Substitutions in a minibinder against a DUF306 domain-containing protein

The starting design is a 63-residue minibinder directed at a DUF306 domain-containing protein from Pseudomonadota.

Target: MTRIFILMFVVGLLSACHRPSSADQSKMQELQVISSGEQTLAKFSWQLIEATNANSERIDSLFLASKPDQSITLKFADKMLYIGNLFCNINSIGIHFKGNRLYAEQPIVATMMGCPDDINLRESTMIDILVNSPTLYLQSRKGQVQLLIETQKKEKLIFKGVQVNK

Starting design: MTLEAARVFFRSLGSMFPGARLVSAEELPDNRAYAIVRDRDGRLFSVFAVLEDNIIRYRKREL

A model of the two together, with the target as the first chain:
Amino acid sequence: MTRIFILMFVVGLLSACHRPSSADQSKMQELQVISSGEQTLAKFSWQLIEATNANSERIDSLFLASKPDQSITLKFADKMLYIGNLFCNINSIGIHFKGNRLYAEQPIVATMMGCPDDINLRESTMIDILVNSPTLYLQSRKGQVQLLIETQKKEKLIFKGVQVNK
Amino acid sequence: MTLEAARVFFRSLGSMFPGARLVSAEELPDNRAYAIVRDRDGRLFSVFAVLEDNIIRYRKREL
Repeated sequence: MTRIFILMFVVGLLSACHRPSSADQSKMQELQVISSGEQTLAKFSWQLIEATNANSERIDSLFLASKPDQSITLKFADKMLYIGNLFCNINSIGIHFKGNRLYAEQPIVATMMGCPDDINLRESTMIDILVNSPTLYLQSRKGQVQLLIETQKKEKLIFKGVQVNK
Repeated sequence: MTLEAARVFFRSLGSMFPGARLVSAEELPDNRAYAIVRDRDGRLFSVFAVLEDNIIRYRKREL
């Protein structure tokens, strides 16, 4: 049985026997595998700040012109992902990880509200990203912790980490 | 509704109703389900659910 895949560990580690330059090591550390960072995910509320498709074009549906200060948020707790500021029918999904790939539990549970077309599109766009097993990375930029979510279609979402007060 | 879908639905009831307990459940035709749940305050709710396109949509009503 092969499940606790050594693969998750082995891949990056033995590259460490190779002595890359400091810059190369810095990049590797900035793009760390999420599987060991699950506790870090829970320490922050993640606010969407950037989203681009495979052509580096902005995914406008994820941003509401009428509510520019109410970015989509993500919060990780236990086996749940809470999704804030969708304003429609889905506010949480069950999740698990295999390595740094996120898997959404299906079927998803939703309410039955009528929502404006732009709100519906925003929700369906975000949910489609999450249910298609995206890869998660942590990075640091000017002292800010950021979550990068990359889909298999090369869509890239960047969230800034806001420390959860407790 | 399939066994997997029903299991996810009932597990999600705990998230939607913290401390809730399933009182009864009934499968209905056309991928529908009906349940009675009791929340931690003792209030009873009817829950009607439909499975469409891998999404369970639900409506609740206090009894």

The binder's fourth strand pairs with a target strand, making backbone hydrogen bonds to Ile108 and Ala110, while its first helix lies over the target's Pro107 and Val109. All structures and outcomes here are computed predictions, not measurements. Each trial modifies the parent, the best design so far. Substituted residues are the binder's, and the partners they contact are the target's.

Trial 1. Met16→Asn replaces a helix residue that rests on Val109. Neither parent nor variant is predicted to be the better binder, and the parent stays. The variant cannot be placed reliably, so its contacts are unknown.

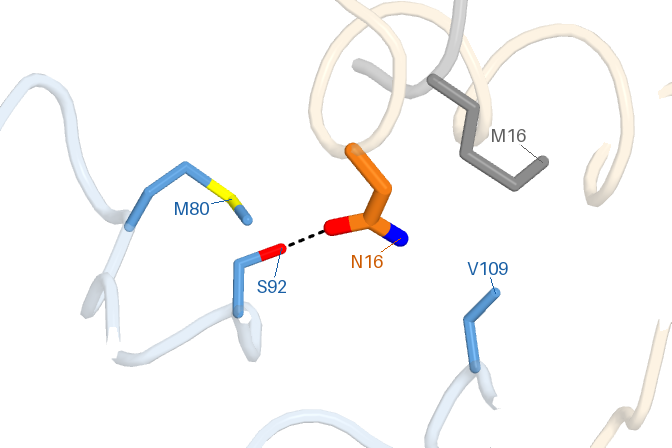
Met16→Asn near target Met80, Ser92 and Val109, with the old side chain gray, the new one orange and target residues blue. The close-ups each come from a single predicted structure, whose polar contacts are dashed; the text counts only contacts that most of the models share.

Trial 2. Val8→Leu and Tyr58→Thr are combined. Val8 lies against Gln106 and Pro107, while Tyr58 covers Val109, Ala110 and Thr111. If both are made, binding is predicted to be poorer. The pose is uncertain; losing the broad aromatic ring may matter, but the substitutions cannot be separated.

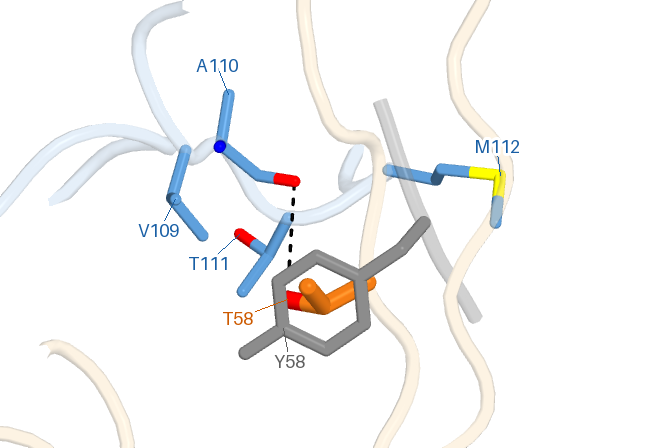
Tyr58→Thr with target Val109, Ala110, Thr111 and Met112.

Trial 3. Val8→Ile changes the same helix position, alongside Phe17→Met at a loop residue with no stable target contact. Predicted binding improves, and both carry forward. Ile8 only grazes Glu105, Gln106, Pro107 and Val109, and Met17 stays off the interface. Binder Phe9 takes over from Met16 on Val109, suggesting that the helix settles differently.

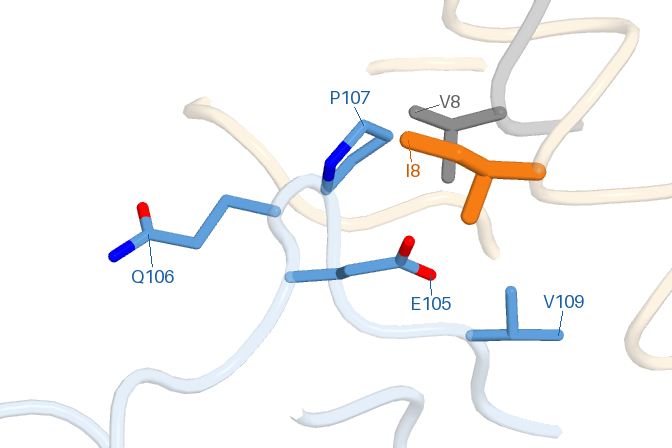
Val8→Ile with target Glu105, Gln106, Pro107 and Val109.

Trial 4. Leu3→Glu is paired with Met16→Asn; neither old residue holds a steady contact in this parent. The variant is expected to come out ahead, and becomes the parent. Asn16 hydrogen-bonds to Asn91, binder Arg11 settles on Met80, and Glu3 makes no lasting contact. The polar pairing may help, although Asn16 alone brought no gain in trial 1.

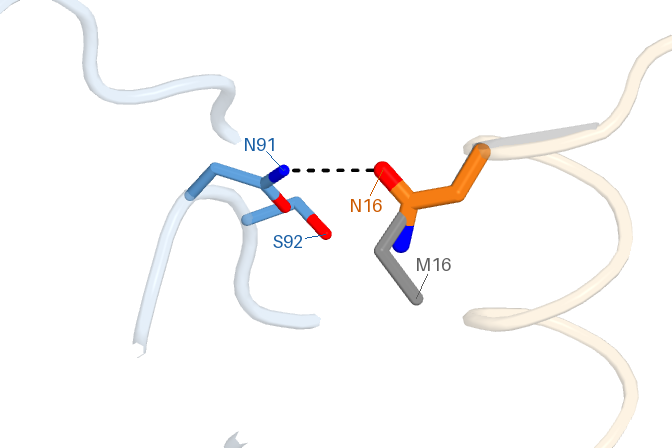
Met16→Asn with target Asn91 and Ser92, the old binder laid onto the new pose.

Trial 5. Arg11→Leu removes a side chain that lies on Met80 and forms a salt bridge with Glu105. The modelled complex seems far more loosely bound. No dependable pose emerges. Leucine cannot pair with Glu105, which may be costly in this particular parent.

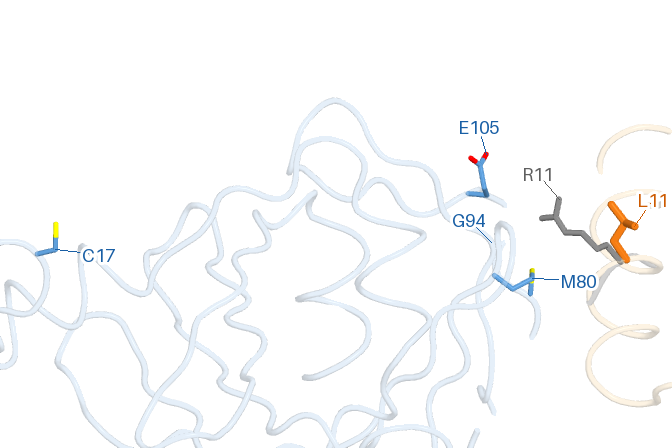
Arg11→Leu with target Cys17, Met80, Gly94 and Glu105.

Trial 6. Pro18→Asp alters a loop residue outside the interface. The parent is predicted to be much the better binder. Asp18 also stays clear of the target, so contacts give no explanation; proline's rigidity may help shape the loop after the helix.

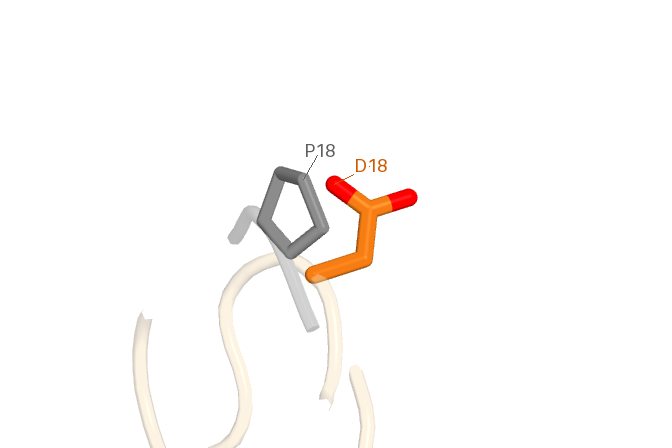
Pro18→Asp, with no target residue close enough to draw.

Trial 7. Ala25→Leu enlarges a first-strand residue that has no steady partner on the target. Binding is predicted to be much poorer. Leu25 finds no partner either, and binder Ile55 gains contact with Ile108. These contacts do not account for the loss.

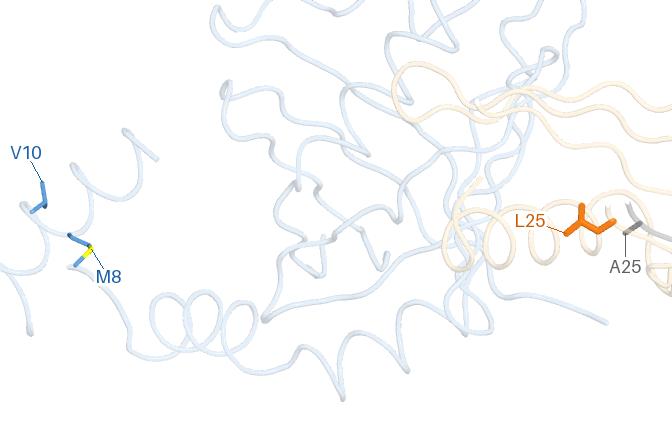
Ala25→Leu with target Met8 and Val10.

Trial 8. Ala6→Lys adds charge at a helix position off the interface. Computed binding gets better, and Lys6 is kept. It makes no stable contact itself, but neighbouring Arg7 forms a salt bridge with target Glu105, so the benefit is probably indirect.

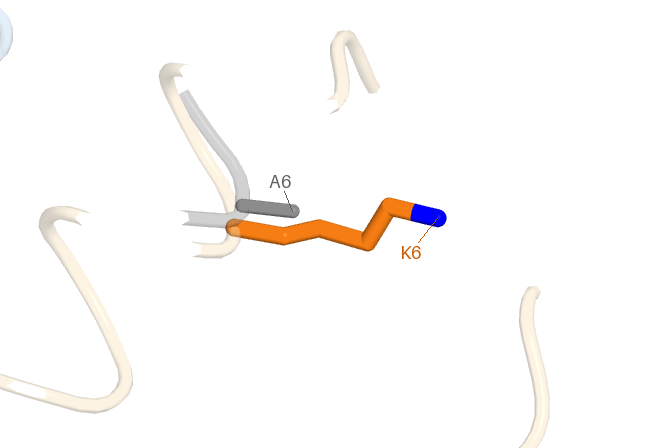
Ala6→Lys, with no target residue close enough to draw.

Trial 9. Tyr58→Asp replaces the residue covering Val109, Ala110 and Thr111, whose backbone now bonds to both Ala110 and Met112. The variant is expected to fall far behind the parent. As with threonine here, the pose is unreliable. Both side chains are small, polar and probably unable to cover this surface as tyrosine does.

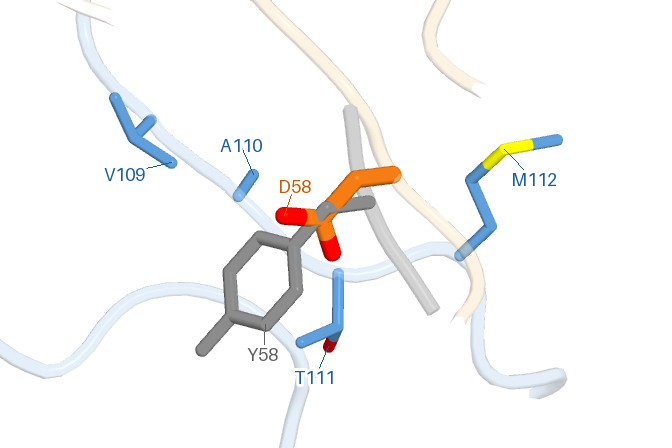
Tyr58→Asp with target Val109, Ala110, Thr111 and Met112.

Trial 10. Asn54→Val changes a loop residue that lies against Gln106, hydrogen-bonds to it and pairs with the Ile108 backbone. The predicted complex seems more loosely bound. Val54 preserves the packing and backbone pairing, and Ile55 gains contact with Ile108, but the Gln106 hydrogen bond disappears. That points to a role for asparagine's amide.

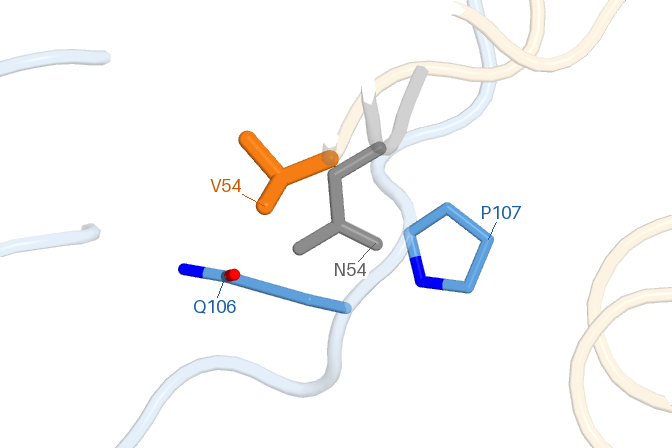
Asn54→Val with target Gln106 and Pro107.

Trial 11. Asn16→Met and Asn54→Gly replace the residues that hydrogen-bond to Asn91 and Gln106, respectively. Of the two designs, the parent is predicted to bind far better. Met16 merely brushes Val109, and Gly54 retains only its backbone bond. Binder Ile8, Val50 and Ile55 gain packing, while Ala5, Arg7 and Phe9 lose contacts. Removing both amides plausibly contributes.

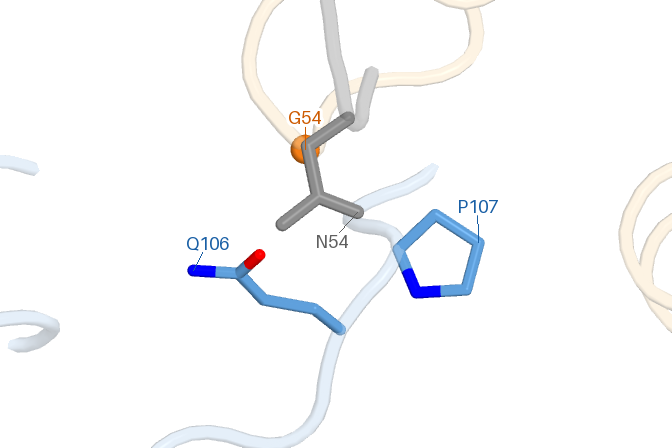
Asn54→Gly with target Gln106 and Pro107.

Trial 12. Leu51→Lys and Ile55→Lys are made together. Leu51 rests on Pro107, while Ile55 skims Pro107, Ile108 and Ala110. Binding is expected to be poorer. Lys55 lies against Ala110, but Lys51 scarcely reaches Pro107. Charged side chains may suit this nonpolar stretch less well, though neither is tried alone.

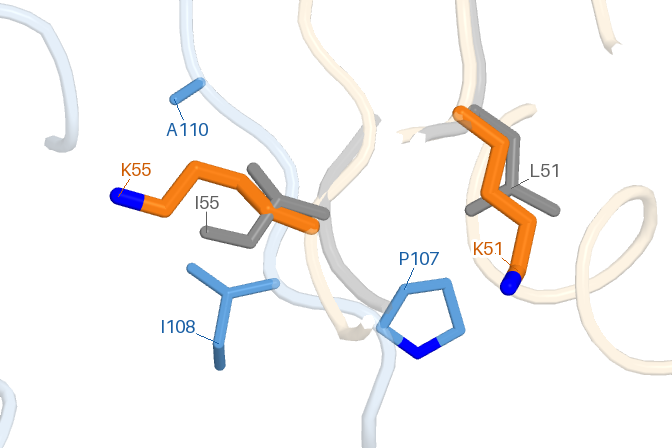
Ile55→Lys and Leu51→Lys with target Pro107, Ile108 and Ala110.

Trial 13. Ala33→Tyr, at a second-strand position without target contacts, accompanies Asn54→Gly, at Gln106's partner. Predicted binding gets much worse. Tyr33 stays off the interface, Gly54 keeps only the Ile108 backbone bond, and binder Arg7 and Arg11 lose their salt bridges to Glu105. The missing amide is again suspect, but tyrosine may share responsibility.

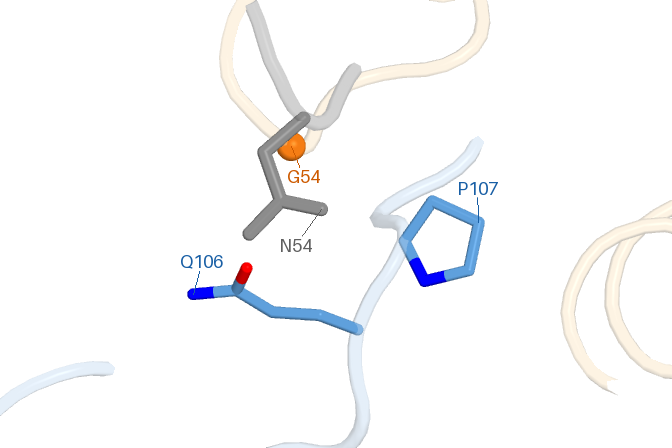
Asn54→Gly with target Gln106 and Pro107.

Trial 14. Ala33→Met changes the same non-contacting position on its own. The variant is expected to come out ahead, and is carried forward. Met33 makes no steady target contact, so the interface does not explain the gain; improved packing within the binder is one possibility.

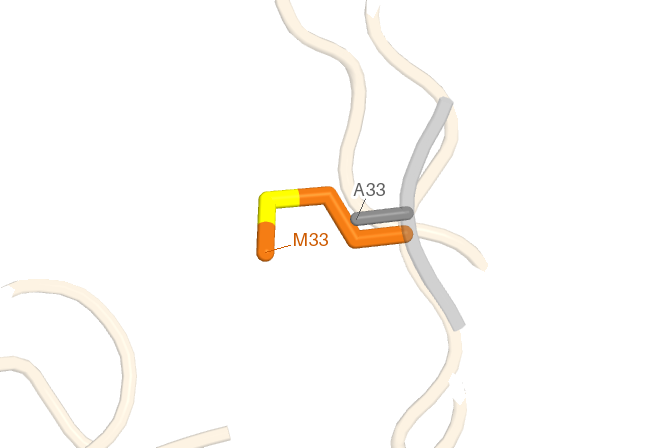
Ala33→Met, with no target residue close enough to draw.

Trial 15. Ile8→Leu and Arg57→Gln replace residues that graze the Glu105–Val109 stretch and rest on Met112, respectively. The modelled complex seems more loosely bound. Leu8 meets Met80, and Gln57 stays on Met112. Binder Arg11 switches from Glu105 to Asp78, Ser12 replaces Asn16 as Asn91's partner, and Phe9 leaves Val109. This rearrangement may be unfavorable, but cannot be assigned to either substitution.

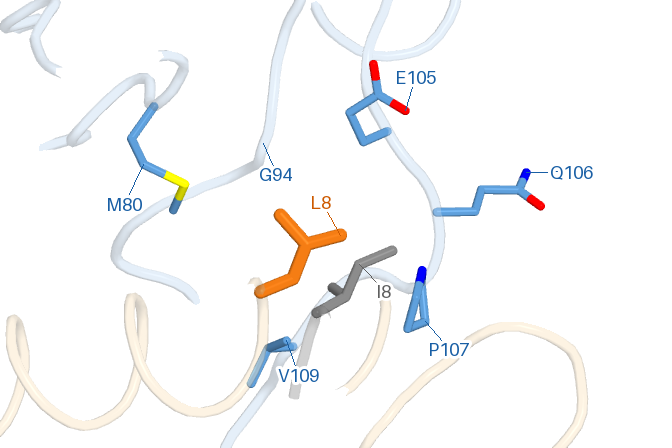
Ile8→Leu with target Met80, Gly94, Glu105, Gln106, Pro107 and Val109.

Trial 16. Arg11→Leu, again removing the partner of Met80 and Glu105, is combined with Ala35→Leu, off the interface in the second strand. The variant is the better predicted binder and becomes the parent. Leu11 lies on Met80, Ile8 settles onto Met80 and Gly94, and Ser12 gains a backbone hydrogen bond to Asn91 as Asn16 loses its bond. Leu35 has no steady contact. Nonpolar packing may offset the lost salt bridge, but given trial 5, Leu11 apparently needs support from Leu35 or the intervening Lys6 and Met33.

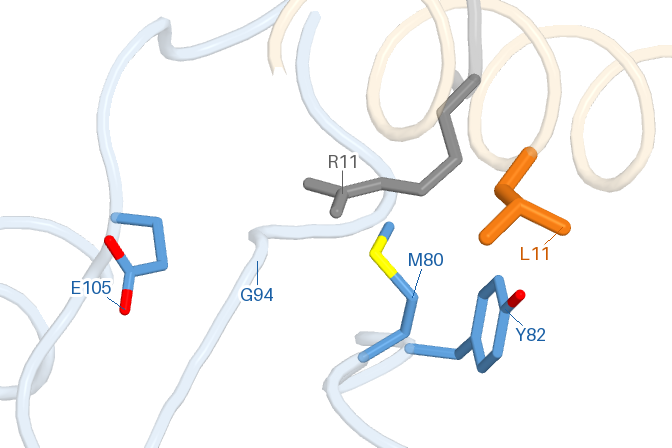
Arg11→Leu with target Met80, Tyr82, Gly94 and Glu105.

Trial 17. Ala5→Met and Ser12→Thr enlarge two helix residues. Ala5 touches Pro107, while Ser12 hydrogen-bonds to Asn91 and Ser92 and lies against Val109. Binding is predicted to be far poorer. Met5 stays on Pro107, and Thr12 keeps Ser92 and Val109 but cedes Asn91 to Asn16. Binder Leu51 leaves Pro107 and Ile56 leaves Val109, although Ile8 and Ile55 gain packing. Extra bulk at either position may disturb the fit.

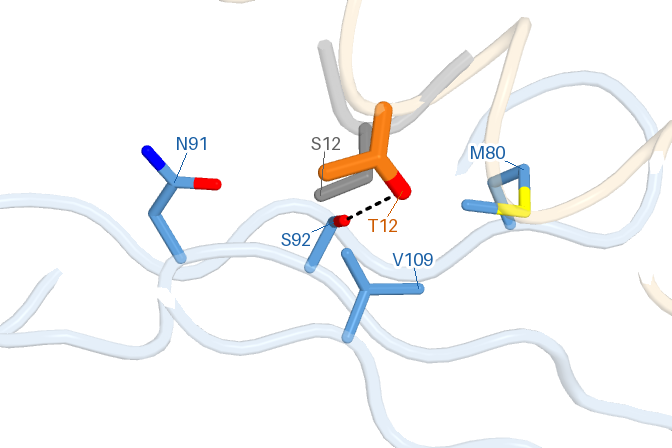
Ser12→Thr with target Met80, Asn91, Ser92 and Val109.

Trial 18. Asn16→Thr changes a residue now only lightly touching Asn91 and Thr111. Computed binding gets worse. Thr16 grazes Asn91 and Ile55 gains contact with Ile108, but Ser12 loses its backbone bond to Asn91. The branched side chain may unsettle this end of the helix.

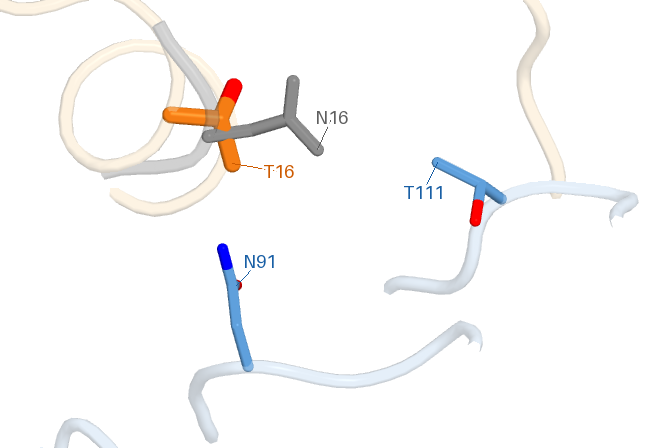
Asn16→Thr with target Asn91 and Thr111.

The best design is that of trial 16, carrying Leu3→Glu, Ala6→Lys, Val8→Ile, Arg11→Leu, Met16→Asn, Phe17→Met, Ala33→Met and Ala35→Leu. It is predicted to bind far better than the starting design, with a confidently modelled interface.

Final design: MTEEAKRIFFLSLGSNMPGARLVSAEELPDNRMYLIVRDRDGRLFSVFAVLEDNIIRYRKREL

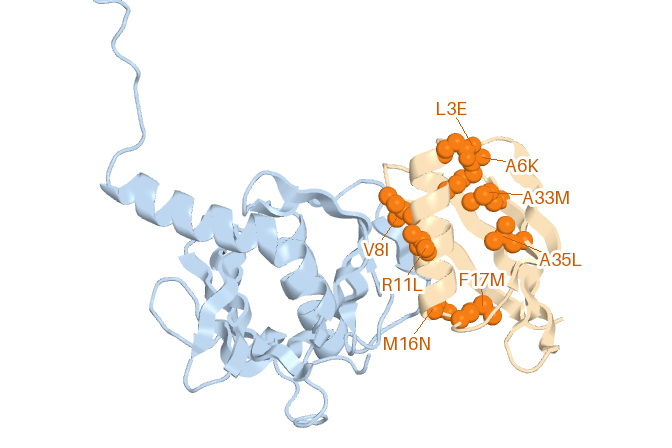
The final complex, with the target pale blue, the binder pale orange and side chains that differ from the start as orange spheres.

For this target, the predictions favor a binder that pairs backbones with Ile108, Ala110 and Met112 through Asn54, Ile56 and Tyr58. Position 54 suits an amide that bonds to Gln106, and position 58 a large aromatic ring over Val109 to Thr111. Binder Ala5, Phe9, Leu51 and Ile56 supply nonpolar cover for Pro107 and Val109, while Arg57 rests on Met112. Along the helix, Ile8 and, in a supportive background, Leu11 cover Met80, and Ser15 meets Tyr82. Small, polar Ser12 bonds to Asn91 and Ser92, with asparagine preferred to threonine at 16.

The predictions disfavor aspartate at 18 or 58, leucine at 25, and loss of the amide at 54. Lysines at 51 and 55, and added bulk at 5 and 12, are disfavored as pairs. Positions without target contacts also deserve attention, as the predicted gains from Lys6 and Met33 suggest.